# Mutating a Minibinder Against a Bacterial Methyltransferase Domain-Containing Protein

The target was a bacterial methyltransferase domain-containing protein.

Target sequence: MPSNADITRQTYERAAAALLNQFDPRPAAGLTHHARLLYQYVGRPSIRCLVMGGTAAALLHELGEQGAYAVGMDFSRVALSHLRKEAPLAPLVCADMRHLPFTRSGFDAIFADALLGHIERREFDDTVRGLRDALRPGGVLGVRLKIGSGEGLETHKSGAGKVWRGYWQPSEFIERLYALDFDLRHEQDVLPGRQTFLILRREY

Starting binder sequence: MREKLKEIAEKYSDYTPEQVFQLLAYEAEDIEGADGDKEPLFEVIIDVLEEVFPDNPEHQEYIKRAKKMGKKALWFIP

Computed backbone of the complex, before any changes:
Amino acid sequence: MPSNADITRQTYERAAAALLNQFDPRPAAGLTHHARLLYQYVGRPSIRCLVMGGTAAALLHELGEQGAYAVGMDFSRVALSHLRKEAPLAPLVCADMRHLPFTRSGFDAIFADALLGHIERREFDDTVRGLRDALRPGGVLGVRLKIGSGEGLETHKSGAGKVWRGYWQPSEFIERLYALDFDLRHEQDVLPGRQTFLILRREY
Amino acid sequence: MREKLKEIAEKYSDYTPEQVFQLLAYEAEDIEGADGDKEPLFEVIIDVLEEVFPDNPEHQEYIKRAKKMGKKALWFIP
């Protein structure tokens, strides 16, 4: 039987194929704002950044304009082929965030656009340790987090299939990341009661 | 549904057009469920936005973009 991760990946591959040439990757003001905040919290010019998931083309473009070396990552080959067309100069990696293929401490910043909810709770700590290990000490993780509780398979908004989705109360998520050697640096509403943006710093 | 969406659009009128659209989309989906046809939800959302922001240039520009996408605009809600 396919895993929840396989089901989720297959759904996003079907959704990405249906959306080719219909998605406008020009910056949504919110994504651009969050990229700028993340850059500011790194506190130095010319950063190395990993951008995971979603509408990575806009983030890669914005981060590149600010002087960052920004790597895009997705586990869907279809999404990456589209992303290559929209961000032709950016380095791209096909990978599963549960098993990152990067050397330790290689990034100053990682941006996760609502992706950590696709990880089952039982795999969460190991996944986040991988993200932490890919960040240098003092590096920052930017997370757009869906607010709620529970986890399970849900029908994707496109109708292309089901995705595994977990929700977090922000206080619970933050407390969990403290136990994984992160410290909260910024919290901001994205959509009141629905989504928040967090910047967490790797302490050790 | 329409009255609730109107309340939300008015409450968050100082947010960006994209944010307001996304809040309406979340609320509409909560009311109707995730498995339904998205075309009626999209149409109600657009009607509400046009009613609440008829003379707002930023909202009107966003509405034009969303109309070009149709119900697929709902697929980009993060």

Every structure and binding outcome described here was predicted by computation rather than measured.

## Helix 2 and the following loop

Trial 1 changed Y to F at position 26 and D to S at position 30, both in binder helix 2. Y26 had rested against target L191 and R194, while D30 formed a salt bridge with that arginine. The pair was computed to be strongly unfavorable, and no reliable binding pose emerged. Losing the hydroxyl, the negative charge or both may have been responsible. The starting design remained the template, the best design so far.

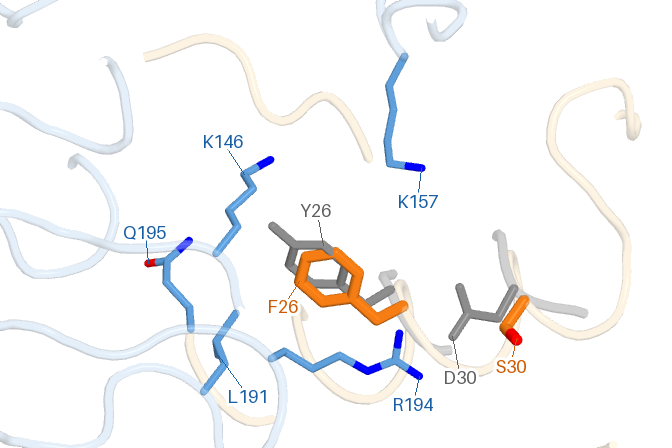
Y to F at position 26 and D to S at position 30, with old side chains gray, new ones orange, and target residues, including L191 and R194, blue. Each close-up shows one of several predicted models, with close polar atoms joined by dashes; the text goes by what most predictions agree on, which may be fewer bonds.

Trial 2 combined Y to P at position 26, D to I at position 35 and R to V at position 65. Y26 had touched target L191 and R194, loop residue D35 had hydrogen-bonded to target T155, and R65 in helix 4 had no steady partner. The result was computed to be highly unfavorable, with no dependable pose. Proline may have distorted helix 2, and isoleucine could not supply the side-chain hydrogen bond.

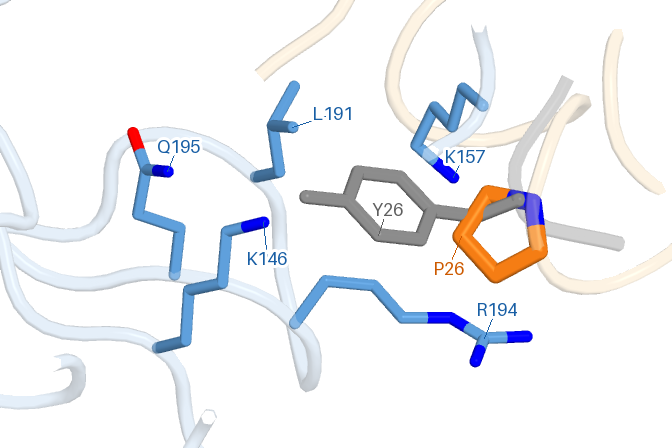
Y to P at position 26, overlaid on the earlier pose near target L191 and R194.

## Helix 5 and helix 2

Trial 3 introduced Q to H at position 22, A to S at position 34, K to Y at position 72 and I to P at position 77. Binder Q22 had touched target L191, A34 had no stable contact, K72 in helix 5 had hydrogen-bonded to target Q22, and I77 had leaned on target K157. This set was computed to be strongly favorable and became the template.

H22 stayed against target L191, S34 remained free, Y72 grazed target S158, and P77 met target L31. Binder W75 added contacts with target Y12, A15 and H156, while binder P78 left target K146 and Q195. A repositioned tail may have seated the tryptophan more fully, although no single mutation could be credited.

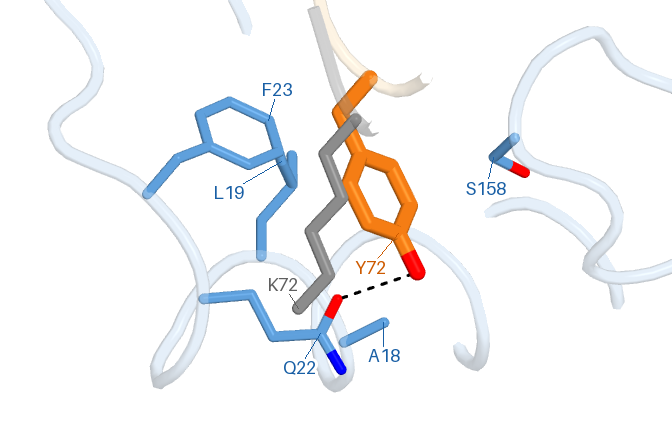
K to Y at position 72, with target L19, Q22 and S158.

Trial 4 paired Y to N at position 26 with W to I at position 75. Y26 had touched target L191 and R194 and hydrogen-bonded to target Q195. W75 had nestled among target Y12, A15, L19, H156, K157 and S158, hydrogen-bonding to the histidine. Computed to be markedly unfavorable, the variant could not be placed reliably. The smaller side chains probably could not replace the packing of two aromatic rings.

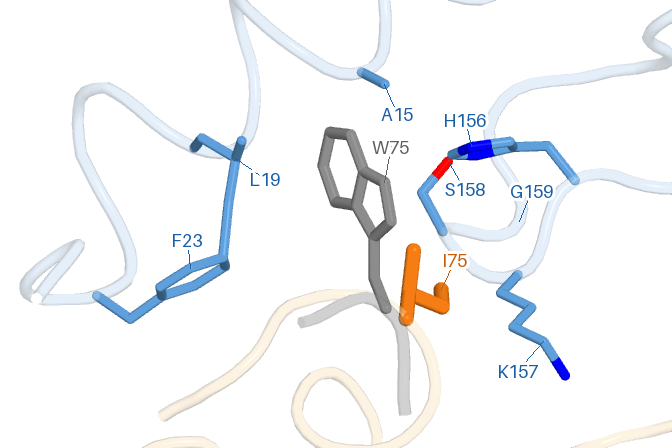
W to I at position 75, overlaid on the earlier pose beside target A15, L19 and H156.

## The face toward target V190 to R194

Trial 5 made the mutations Y to R at position 12, Q to E at position 19, Y to F at position 26 and M to L at position 69. Binder Y12 had touched target P192, Q19 had hydrogen-bonded to the target V190 backbone, Y26 had engaged target L191, R194 and Q195, and M69 had met target F23. Together they were computed to be strongly unfavorable, leaving the pose uncertain. New charges beside a nonpolar stretch offered one possible explanation.

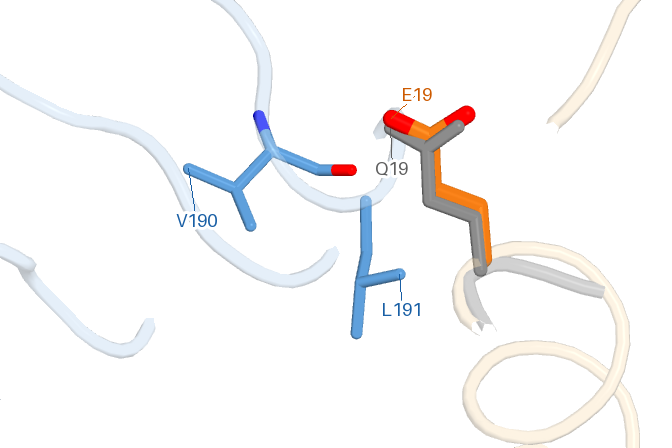
Q to E at position 19, overlaid on the earlier pose beside target V190 and L191.

Trial 6 changed Y to Q at position 15, a loop site against target P192, and E to K at position 29, which had formed a salt bridge with target K157. The effect was computed to be highly unfavorable, and no trustworthy complex formed. Repulsion between the two lysines was a plausible cause.

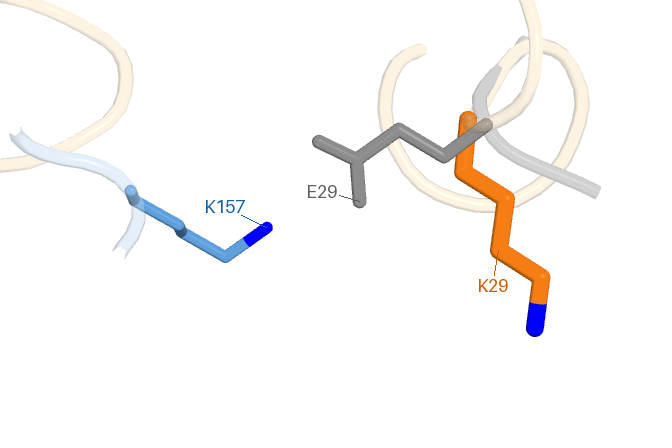
E to K at position 29, overlaid on the earlier pose beside target K157.

Trial 7 brought together Q to F at position 19, H to N at position 22, D to E at position 30 and V to I at position 44. Q19 had bonded to the target V190 backbone, H22 had touched target L191, and D30 had paired with target R194; V44 in helix 3 lacked a regular partner. The combination was computed to be severely unfavorable and gave no reliable pose. Phenylalanine's inability to keep the hydrogen bond may have contributed.

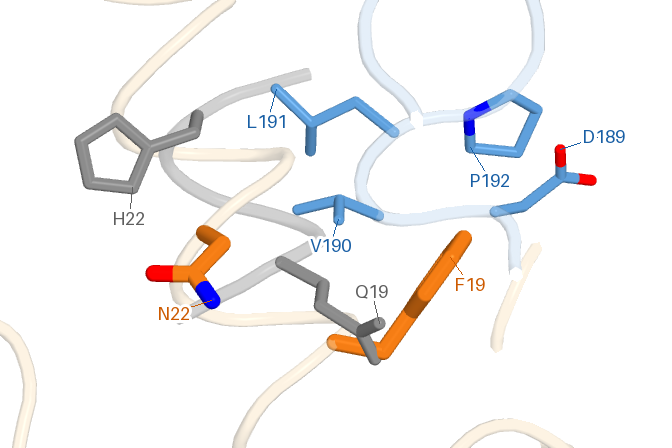
Q to F at position 19 and H to N at position 22, with target V190 and L191.

## Helix 4, the tail and the periphery

Trial 8 changed only M to Q at position 69, where helix 4 had packed against target F23. This mutation was computed to be strongly unfavorable, with no convincing pose. Because glutamine is similar in size but polar, the result suggested that the site needed hydrophobic character.

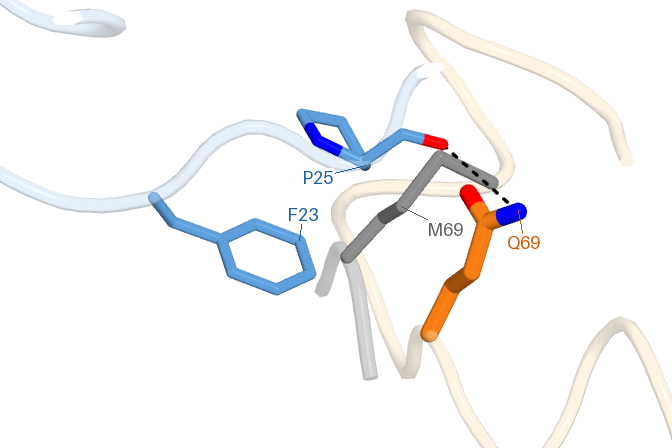
M to Q at position 69, with target F23 and P25.

Trial 9 changed F to L at position 76, a tail residue that also lay against target F23. Leucine was computed to be favorable and entered the template. It kept the same partner, so the contacts did not explain the gain.

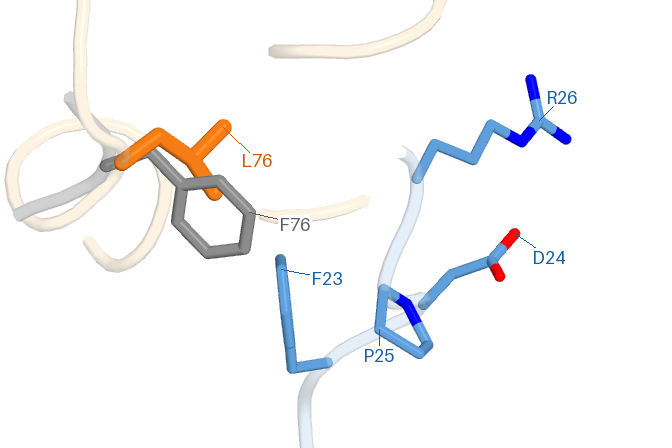
F to L at position 76, with target F23, P25 and R26.

Trial 10 combined I to V at position 8 in helix 1 with P to E at position 40 in helix 3. Neither residue had consistently touched the target. The pair was computed to be favorable and was carried forward. Both sites stayed out of contact, but binder S34 gained a hydrogen bond to the target T155 backbone, and binder K38 reached target K157. Removing proline may have let helix 3 and the preceding loop settle differently.

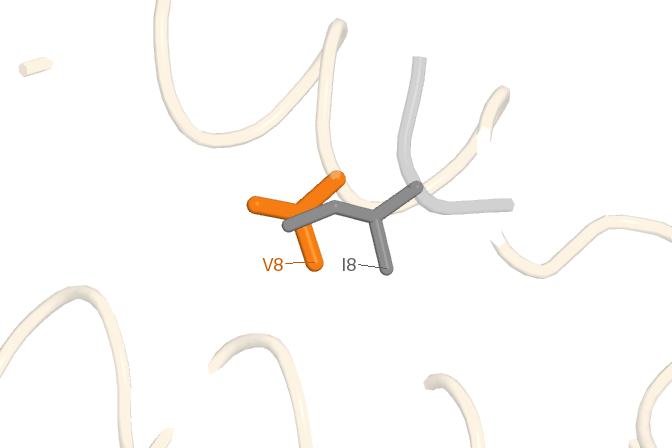
I to V at position 8, with no target residue near enough to show.

Trial 11 introduced Y to Q at position 15, E to Q at position 32 and L to A at position 76. Y15 had touched target P192, whereas E32 and, by now, L76 had no steady partners. Computed to be favorable, this variant became the template. Q15 still touched target P192, A76 met target R26, and M69 gained target P25. The small alanine may have eased the tail's fit. Tolerance of Q15 also pointed toward the charge reversal as the problem in trial 6, although the templates differed.

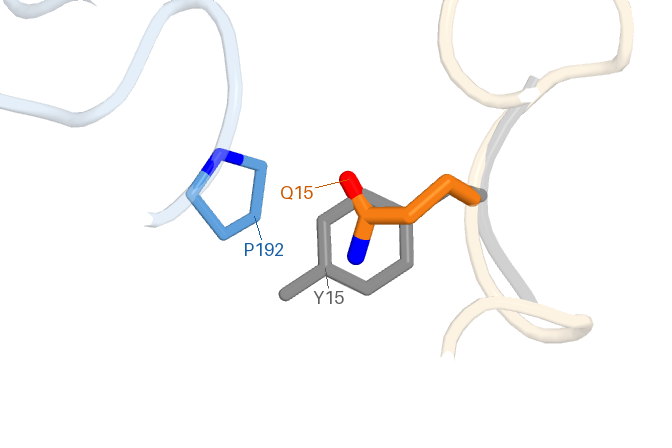
Y to Q at position 15, with target P192.

## The C terminus and helix 2

Trial 12 changed H to R at position 22 and P to V at position 78. H22 had touched target L191, while P78 had packed against target V190 and L191 and hydrogen-bonded through its backbone to target R144. The outcome was computed to be unfavorable. R22 kept its neighbor, but V78 only brushed target R26, P77 left target L31, and binder R65 approached the like-charged target R26. Lost tail anchoring probably outweighed new contacts from M69 and W75 to target F23 and A16, respectively.

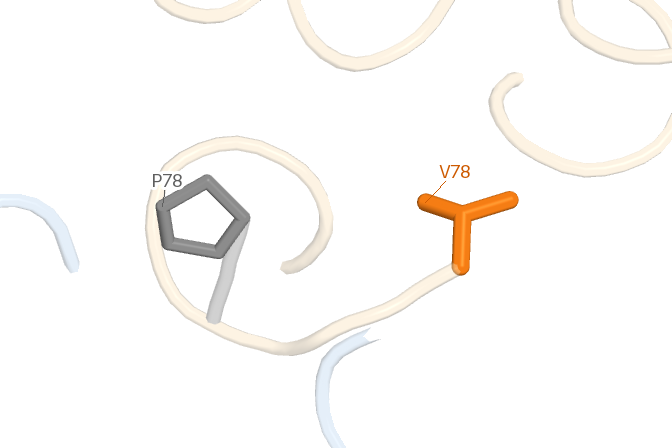
P to V at position 78, with the old binder overlaid on the new pose and no target residue near enough to show.

Trial 13 combined Q to R at position 15, Y to E at position 26, W to Y at position 75 and P to L at position 78. The old residues had contacted, respectively, target P192, target L191 and R194, the target patch around H156, and target R144, V190 and L191. These mutations were computed to be unfavorable.

R15 formed a salt bridge with target D189, E26 paired with target K146 and K157, and L78 made backbone hydrogen bonds with target G30 and L31. However, position 26 lost target L191, the hydrogen bonds to target H156 and R144 disappeared, and binder R65 again neared target R26. The added salt bridges apparently could not compensate.

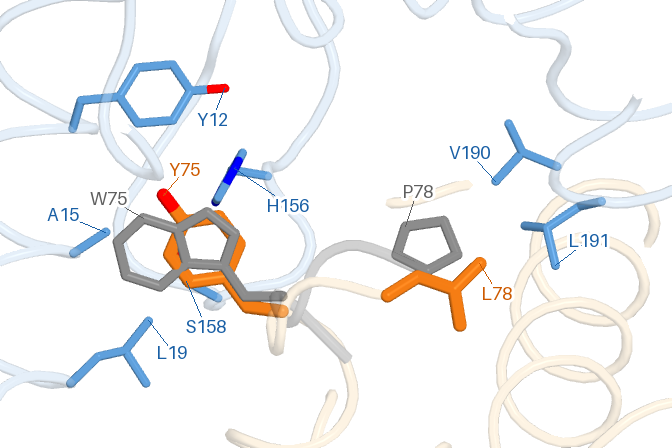
W to Y at position 75 and P to L at position 78, with target L19, H156, V190 and L191.

Trial 14 changed D to E at position 30, the salt-bridge partner of target R194. The mutation was computed to be roughly neutral, and the template was unchanged. E30 preserved the bridge, while binder Y26 gained contact with target K146 and a hydrogen bond to target Q195. Charge seemed to matter more here than side-chain length.

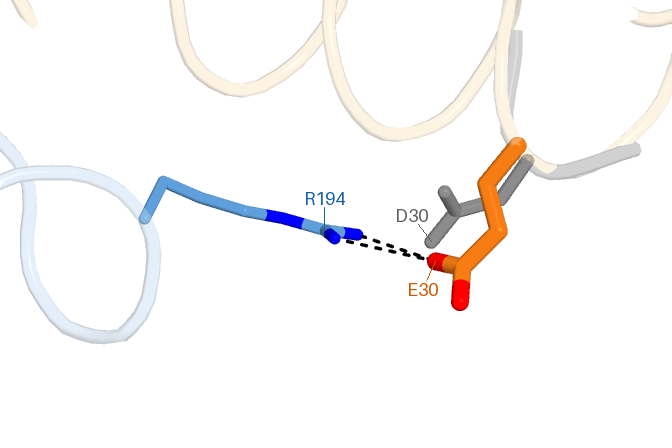
D to E at position 30, with target R194.

Trial 15 paired Y to N at position 26 with L to W at position 74. Y26 had rested on target L191 and R194, and L74 in helix 5 had just grazed target K157. The variant was computed to be strongly unfavorable and lacked a dependable pose. Lost aromatic packing, added bulk or both could have been responsible.

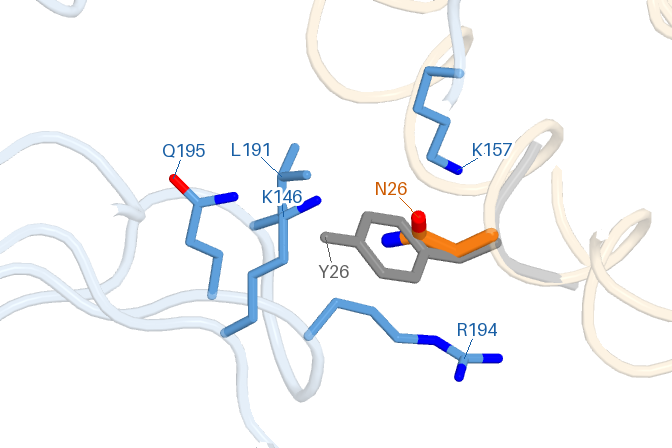
Y to N at position 26, overlaid on the earlier pose near target L191 and R194.

## The whole interface

The best design came from trial 11 and accumulated the mutations of trials 3, 10 and 11, with alanine superseding the leucine from trial 9. It was computed to be strongly favorable relative to the start, with a confidently predicted interface.

Final binder sequence: MREKLKEVAEKYSDQTPEQVFHLLAYEAEDIQGSDGDKEELFEVIIDVLEEVFPDNPEHQEYIKRAKKMGKYALWAPP

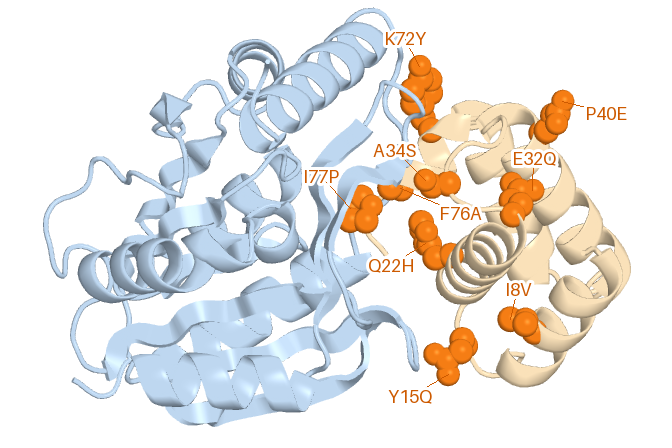
The final complex, with the target pale blue, the binder pale orange and side chains differing from the start as orange spheres.

The predictions favored a binder that covered target L191 and P192 using positions 12, 15, 22, 23 and 26, with Q19 hydrogen-bonding to the target V190 backbone. They favored acidic residues at binder positions 27 and 30 opposite target R194 and at position 29 opposite target K157, along with polar S34 and D35 beside target T155. Toward the binder's C terminus, the preferred arrangement had hydrophobic methionine at 69, tryptophan at 75 against target L19 and H156, a residue smaller than phenylalanine at 76, and prolines at 77 and 78.

The clearest change to avoid was polar glutamine at binder position 69. The predictions also argued against reversing the charge at 29 or replacing binder Q19, Y26, W75 or P78, although those changes were only tested alongside other mutations.